The target is the TfoX N-terminal domain-containing protein from an unclassified Acidobacteriota bacterium, and the binder is a nanobody of 117 residues. Each effect described here comes from comparing the interface scores a structure prediction model assigns, so structures and outcomes alike are computed, not measured.

Target sequence: MKPKKKAAKTKSKRPKMPKWFPVDDEMKELSAMLEKEVSDWPGVSKRPMFGYQGLYRDGAIFAALPRSRAMKSPRSLMFKFASMSSELLDSAKKDSRIDTISGVPGPGWFLFEMDDASAMQSALGWLGRAYEAAPK

Starting nanobody: QVQLQESGGGLVQAGGSLRLSCKASGITVRFYVMTWYRQAPGKERELVALITTRDNTLTVDSVKGRFTISRDNVQNTVYLEMNNLKPEDTAVYYCNALSAPRFLDYWGQGTQVTVSS

Residues are numbered sequentially along each chain, not by an antibody scheme. The starting design lies across two helical stretches of the target, E26 to D40 and A117 to E132, and also reaches W41 in a loop. Its CDR2 covers the first stretch: binder T53 hydrogen-bonds to target E37 through both backbone and side chain, R54 forms a salt bridge with D40, and L58 sits among L30, M33, A117 and M120. CDR3 reaches the second stretch and the loop, with N96 hydrogen-bonded to Q121, A100 and P101 against W41, and F103 against G125. Framework residues Y37, L47 and V60 add contacts with Q121 and S118. One feature looks awkward: binder D61 lies close to target E26, and both are negative.

### Candidate 1: L58W/N96T

The first candidate changes two binder residues. L58, in CDR2, fills a greasy site made by target L30, M33, A117 and M120; tryptophan is also hydrophobic but much bulkier. N96, in CDR3, hydrogen-bonds to target Q121, and threonine replaces its amide with a hydroxyl and a methyl group.

The pair is predicted to be strongly deleterious, and the starting design remains the incumbent. The model finds no reliable placement for either new side chain, so there are no contacts to interpret. Crowding by tryptophan is a possible cause, but the pair cannot separate it from the loss of asparagine.

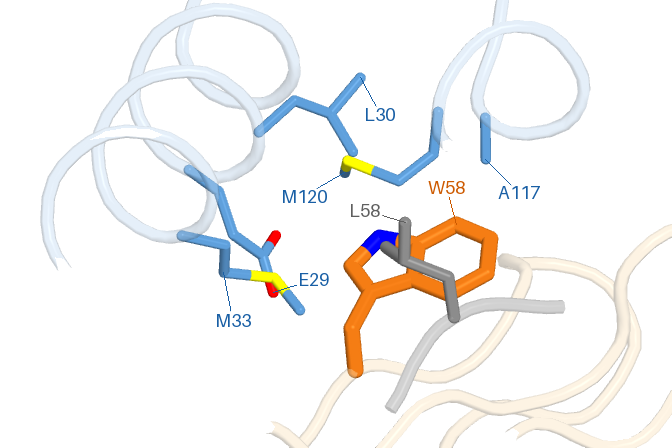
Close-up of L58W with target residues E29, L30, M33, A117 and M120; the old side chain is gray, the new one orange and the target blue. Here and below, any dashes link polar atoms that lie close in one sampled model; the text goes by what most predictions agree on, which may be fewer bonds.

### Candidate 2: T35H/F103L

T35, in CDR1, makes only marginal contact with target Q121, and histidine is larger and carries a ring. F103, in CDR3, rests against G125; leucine keeps it hydrophobic but gives up the aromatic ring.

Computed binding goes down sharply, and the incumbent is unchanged. Again the model does not settle on a trustworthy arrangement at either position. The loss could come from the bulk at 35, the missing ring at 103, or both together.

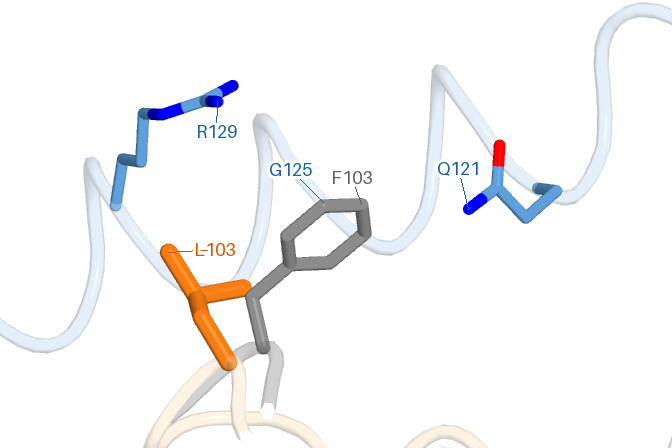
Close-up of F103L with target residues Q121, G125 and R129.

### Candidate 3: L58A

Here L58 is changed alone. The leucine touches L30, M33, A117 and M120 on the target, and alanine cuts it back to a single methyl group.

By the score, this candidate is far superior, and it becomes the new incumbent. A58 keeps only the contact with M33, so the gain cannot come from more contact at this position. A likely reading is that the larger side chain was crowded between the helices and that a small one lets the surfaces fit better.

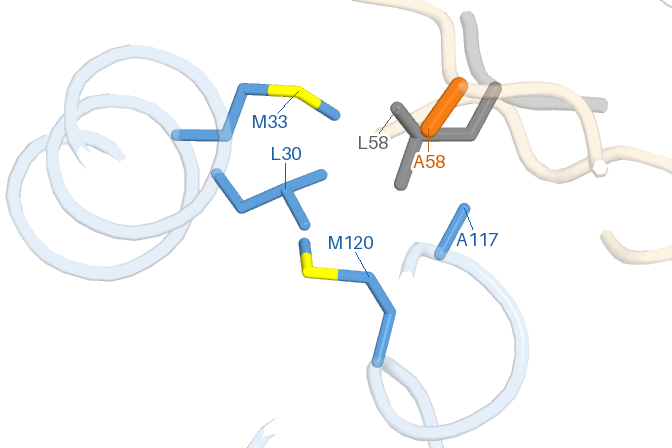
Close-up of L58A with target residues L30, M33, A117 and M120.

### Candidate 4: T52V/P101A

T52, in CDR2, lies at the edge of target M33 and E37; valine has a similar size but no hydroxyl. P101, in CDR3, now rests on W41, G128 and Y131, and alanine is smaller and less rigid.

Predicted affinity falls steeply, so the incumbent keeps its place. V52 does settle against M33, while A101 holds W41 and Y131 but lets go of G128. Nearby, A100 gains L124 and L50 loses Q121. These modest shifts do not explain so large a drop, and the pair leaves its source open.

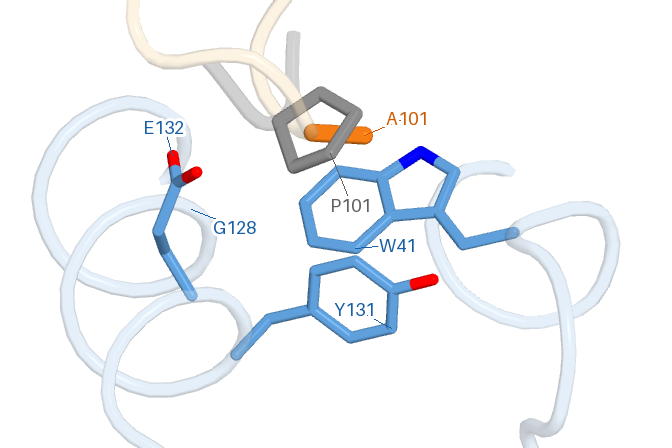
Close-up of P101A with target residues W41, G128, Y131 and E132.

### Candidate 5: T53N/P101Y

T53 makes backbone and side-chain hydrogen bonds to target E37; asparagine is still polar, but longer. P101, against W41, G128 and Y131, becomes tyrosine, a much larger aromatic residue.

The combination is inferior by a wide margin, and the incumbent stands. Neither new residue has a dependable predicted position. Disturbing the link to E37 and forcing a large ring in beside W41 are both plausible causes, and this candidate cannot choose between them.

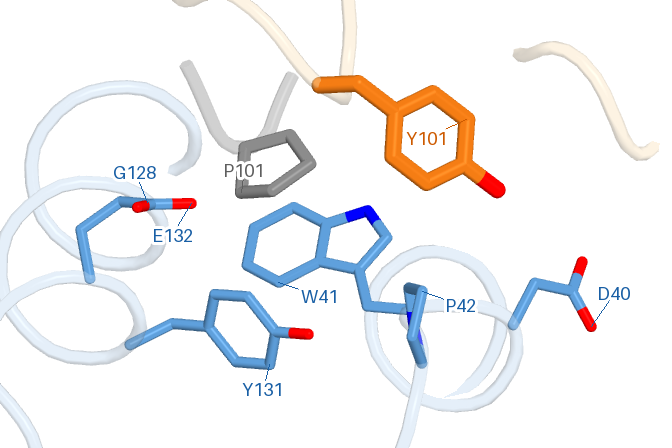
Close-up of P101Y, laid onto the earlier design's pose, with target residues D40, W41, P42, G128, Y131 and E132.

### Candidate 6: R54Q/P101A

R54, in CDR2, pairs its positive charge with the negative charge of target D40. Glutamine is neutral but can still hydrogen-bond. P101A returns, again trimming the residue that touches W41, G128 and Y131.

Taken together, the two substitutions are predicted to be neutral, and the incumbent is kept. Q54 hydrogen-bonds to D40 and lies along K36, which may make up for the lost charge pairing. A101 retains W41 and Y131, and A100 gains L124. Since P101A does no visible harm here, suspicion for the loss in candidate 4 shifts toward T52V, though not conclusively.

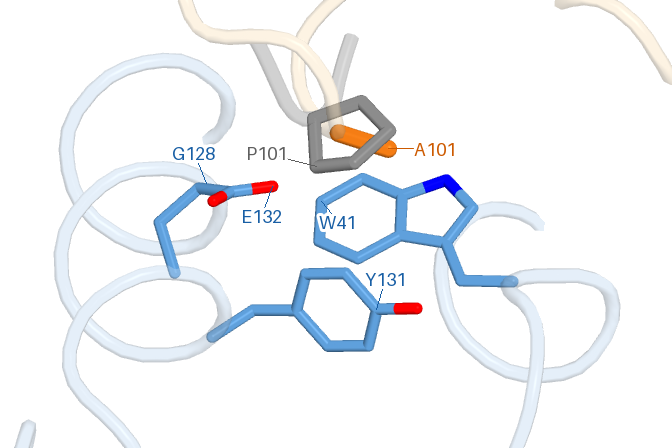
Close-up of P101A with target residues W41, G128, Y131 and E132.

### Candidate 7: N56S/S99N

N56, in CDR2, lies against target M33, and serine is a shorter polar replacement. S99, in CDR3, has no steady contact with the target, and asparagine gives it a larger polar side chain.

Predicted affinity rises plainly, and this candidate becomes the incumbent. S56 still touches M33, and N99 still touches nothing steadily. The visible changes are in neighboring CDR3 residues: A100 reaches L124, and F103 moves from G125 to E132. The contacts do not show which substitution is responsible.

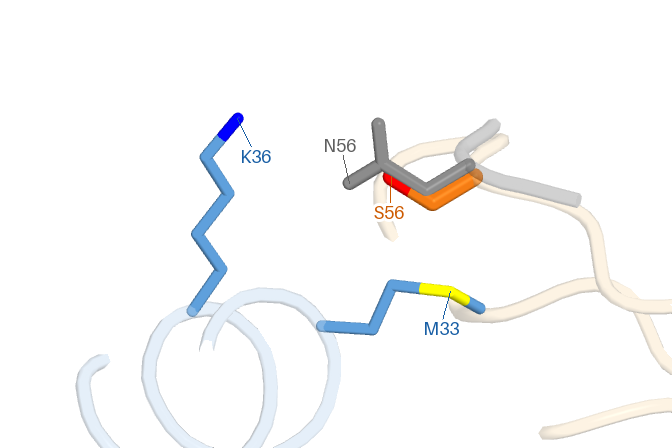
Close-up of N56S with target residues M33 and K36.

### Candidate 8: R54Q

The glutamine at 54 is now tested alone, replacing the arginine that forms a salt bridge with target D40.

It is predicted to be neutral, so arginine stays. As before, Q54 hydrogen-bonds to D40 and touches K36. A polar group able to bond with D40 appears to serve about as well as a full positive charge.

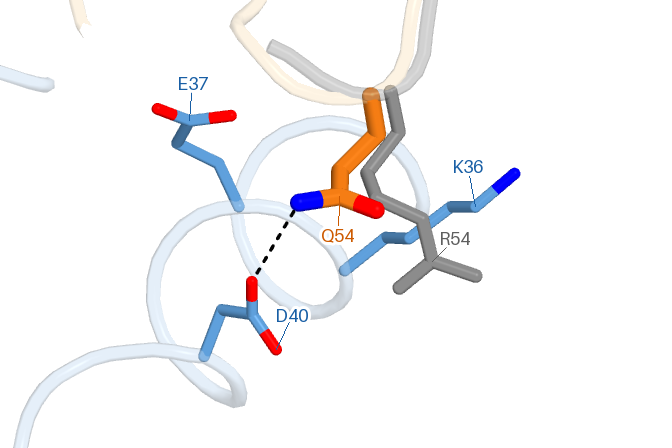
Close-up of R54Q with target residues K36, E37 and D40.

### Candidate 9: D105N

D105, near the end of CDR3, only grazes target Q121. Asparagine has nearly the same shape but removes the negative charge.

The score hardly moves, and the incumbent is retained. N105 grazes Q121 just as the aspartate did, which suggests that charge matters little at this margin.

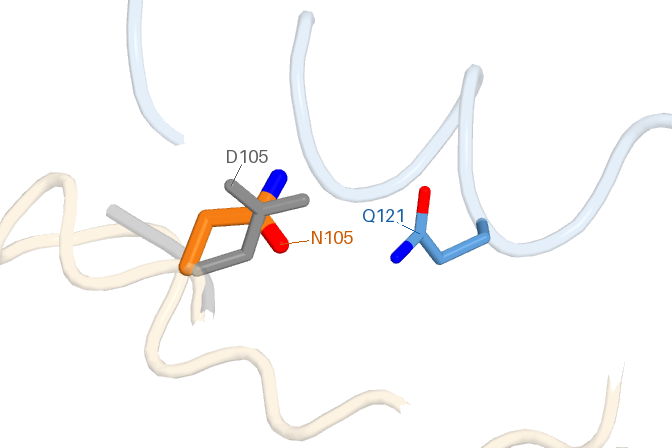
Close-up of D105N with target residue Q121.

### Candidate 10: F31N

F31, in CDR1, has no steady contact with the target. Asparagine swaps its large hydrophobic ring for a small polar group.

Computed binding stays level, and the incumbent does not change. N31 touches nothing steadily either, which fits a position outside the interface.

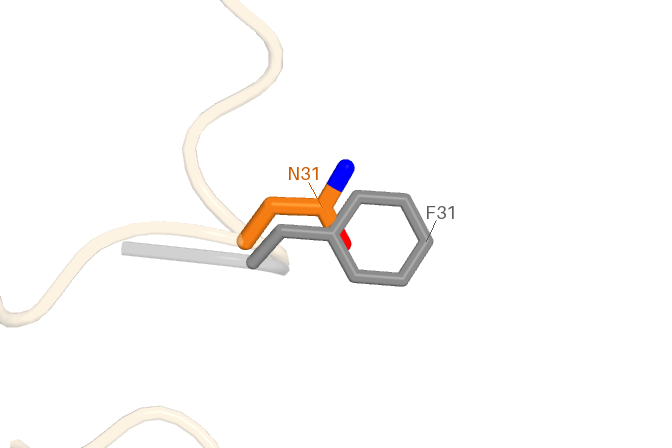
Close-up of F31N, with no target residue near enough to be drawn.

### Candidate 11: S56L/P101A

S56, inherited from candidate 7, touches target M33, and leucine offers it a larger hydrophobic partner. P101, now against W41 and Y131, is again cut to alanine.

The pair is neutral by the score and is not carried forward. L56 keeps M33, and A101 keeps W41 and Y131. With the contacts at both positions preserved, little change is unsurprising.

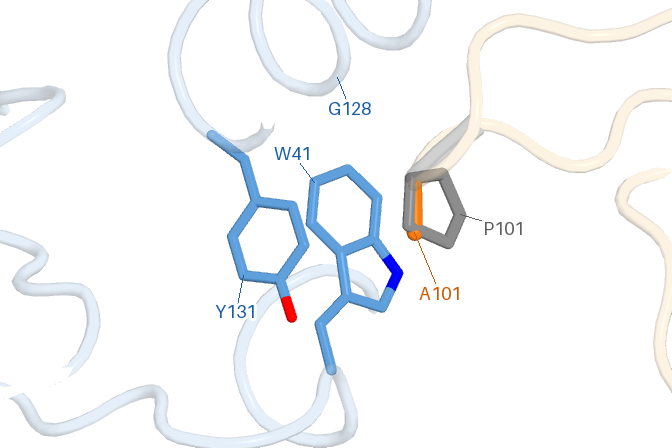
Close-up of P101A with target residues W41, G128 and Y131.

### Candidate 12: S56L

The same leucine is tried alone, in place of the serine beside target M33.

It too is predicted to make no real difference, and serine remains. L56 still meets M33, while F103 swings from E132 back to G125. The added hydrophobic bulk seems to find no extra partner.

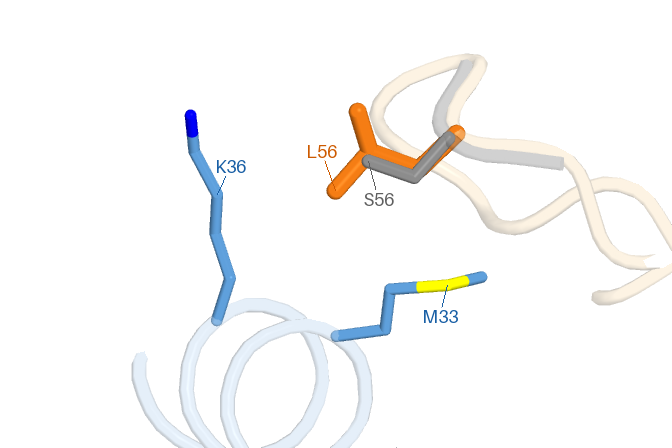
Close-up of S56L with target residues M33 and K36.

### Candidate 13: N96K/D105E

N96 hydrogen-bonds to target Q121; lysine is longer and positively charged. D105, which grazes the same glutamine, becomes glutamate, keeping its charge on a longer chain.

The outcome is neutral, and the incumbent holds. K96 lies against Q121 without the hydrogen bond, and E105 has no steady contact. Binder Y37 also loses its hydrogen bond to Q121, but T35 gains one. That exchange may be why the score holds steady.

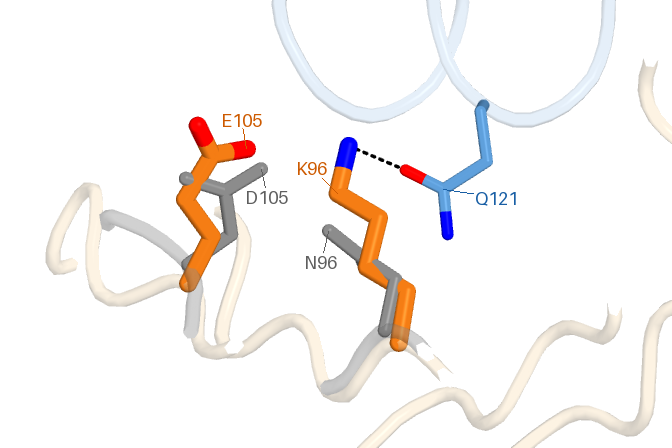
Close-up of N96K and D105E with target residue Q121.

### Candidate 14: T53F/T59P

T53 bonds to target E37 through backbone and side chain, and phenylalanine has no polar side-chain group to offer. T59, also in CDR2, sits at the fringe of A117; proline makes the backbone there more rigid.

This candidate is far inferior by the score, and the incumbent survives. F53 keeps the backbone hydrogen bond and still touches E37, but the side-chain bond is gone. V33 loses E37, and A58 loses M33. Losing a polar partner for the acidic E37 probably contributes, but T59P may share the blame.

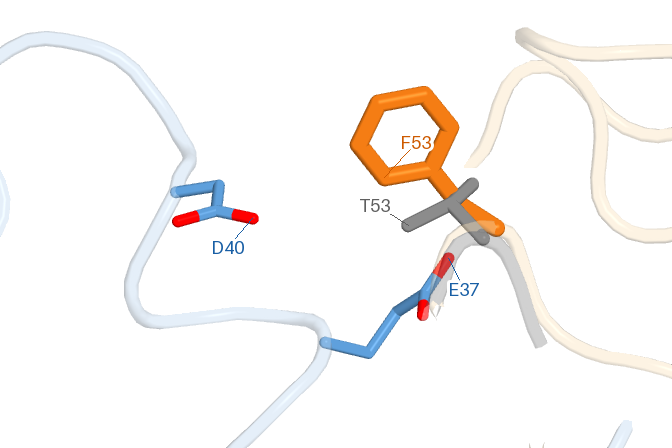
Close-up of T53F with target residues E37 and D40.

### Candidate 15: T59P/N96S

T59P appears again at the fringe of target A117, this time with N96S, which shortens the side chain that hydrogen-bonds to Q121.

The pair is predicted to be deleterious, and the incumbent remains. S96 only skims Q121, its hydrogen bond lost, although T35 gains one to the same residue. P59 touches A117 as lightly as threonine did. Serine may be too short to replace asparagine, but proline is an equally live suspect.

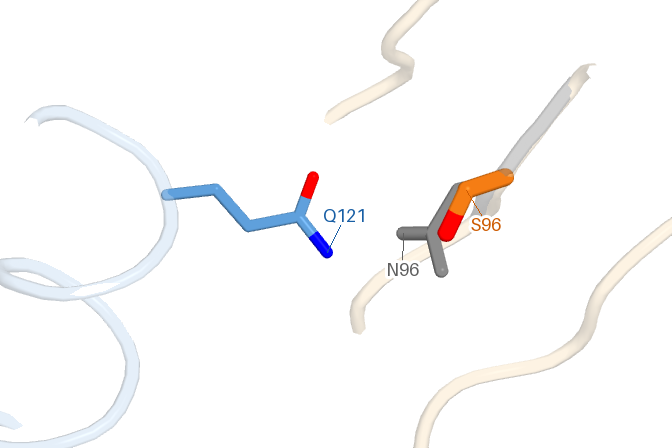
Close-up of N96S with target residue Q121.

### Candidate 16: T57M/N96Q

T57, in CDR2, lies at the margin of target M33, and methionine is longer and more hydrophobic. N96 becomes glutamine, which keeps the amide that can bond to Q121 on a longer chain.

No meaningful change is predicted, and the incumbent stays. Q96 keeps the hydrogen bond and adds contact along Q121, while M57 remains marginal. F103 trades E132 for G125. Keeping the amide probably helps preserve the link to Q121.

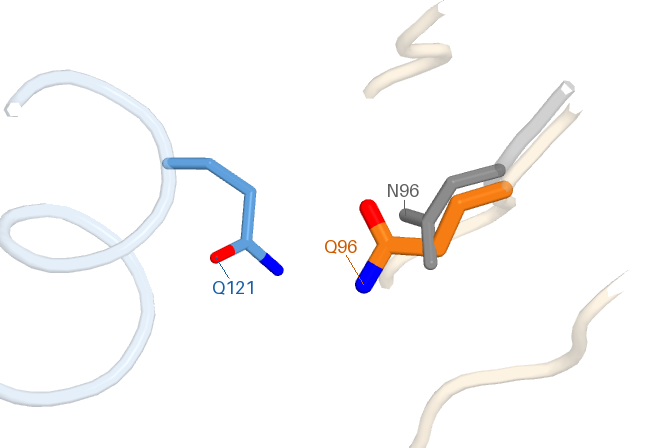
Close-up of N96Q with target residue Q121.

### Candidate 17: P101E

P101 rests on target W41 and Y131. Glutamate replaces its compact, nonpolar ring with a flexible, negatively charged chain.

Computed binding goes down, so proline is kept. E101 still touches W41 and Y131, and the side chain of R54 gains a hydrogen bond to the backbone of K36. The contacts survive but the score does not, perhaps because a charged group suits these aromatic neighbors poorly.

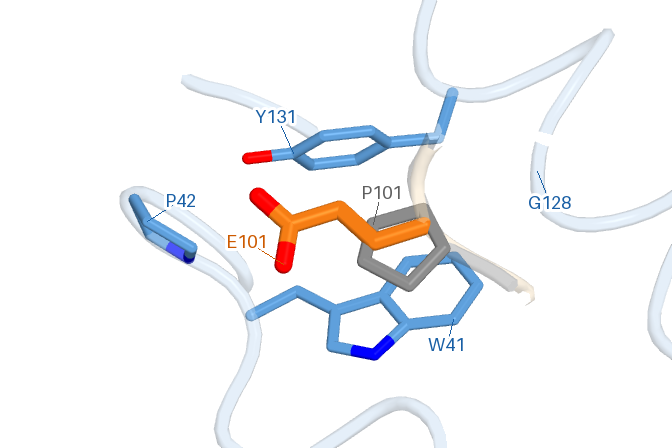
Close-up of P101E with target residues W41, P42, G128 and Y131.

### Candidate 18: T35I/F103I

T35 grazes target Q121, and isoleucine is bulkier and nonpolar. F103 lies against R129 and E132; isoleucine keeps it hydrophobic without the ring.

The pair is predicted to be neutral, and the incumbent is not replaced. I35 makes firmer contact with Q121, and I103 touches G128, R129 and E132. In exchange, L50 loses Q121 and N96 loses its hydrogen bond there. These gains and losses may roughly cancel.

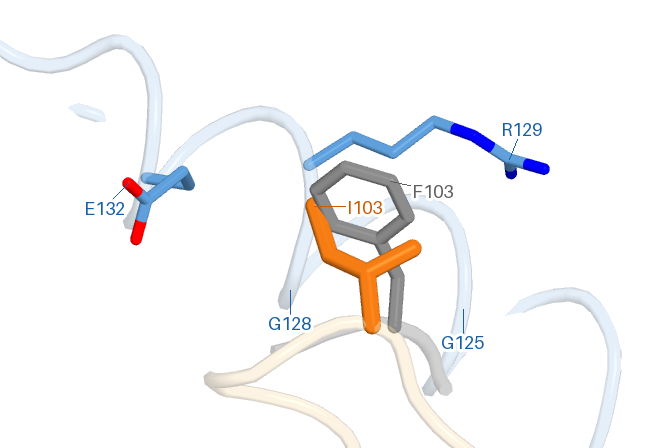
Close-up of F103I with target residues G125, G128, R129 and E132.

### The final design and what the target wants

The best design overall is the one from candidate 7, which carries L58A, N56S and S99N and is predicted to be far superior to the start.

Final nanobody: QVQLQESGGGLVQAGGSLRLSCKASGITVRFYVMTWYRQAPGKERELVALITTRDSTATVDSVKGRFTISRDNVQNTVYLEMNNLKPEDTAVYYCNALNAPRFLDYWGQGTQVTVSS

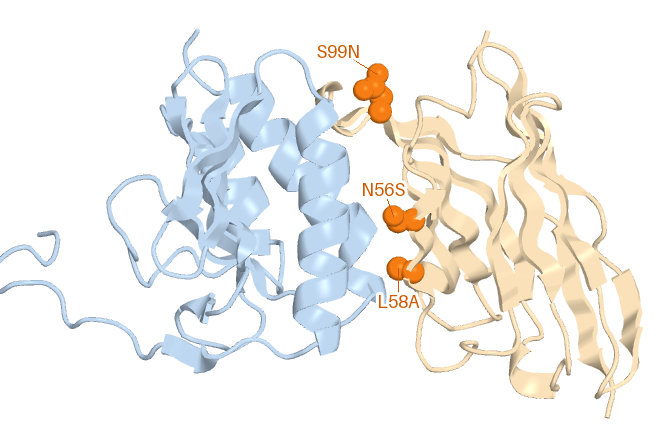
The whole final complex, with the target pale blue, the binder pale orange and the side chains that differ from the start as orange spheres.

The predictions favor a small residue at binder position 58, between the two helical stretches. Alanine there brings a large gain, while tryptophan appears only in a failed pair. At 53, they favor keeping threonine, which meets the acidic E37 with side chain and backbone; both replacements fail, though each has a partner. Position 54 wants a polar group that can bond to D40, and arginine and glutamine score alike.

Around W41 and Y131, position 101 suits a compact, nonpolar residue. Proline and alanine both serve, glutamate alone is worse, and tyrosine is unresolved. Position 103 accepts phenylalanine, and isoleucine when paired with T35I; leucine fails only alongside T35H, so neither can be judged alone.

Near Q121, position 96 tolerates asparagine, and glutamine or lysine in pairs. Serine and threonine appear only in losing pairs, so a longer polar chain is the safer choice. The hydrogen bond from 96 is not indispensable, since two neutral candidates lack it.

Two substitutions deserve caution: T52V, whose partner P101A is tolerated elsewhere, and T59P, present in two losing pairs. Positions 31 and 105 tolerate change, and 56 accepts serine or leucine equally. V33, Y37, L47, L50, L98 and A100 also line the interface, but they are never varied, so their importance rests on contacts alone. The closeness of D61 to E26 is likewise untested.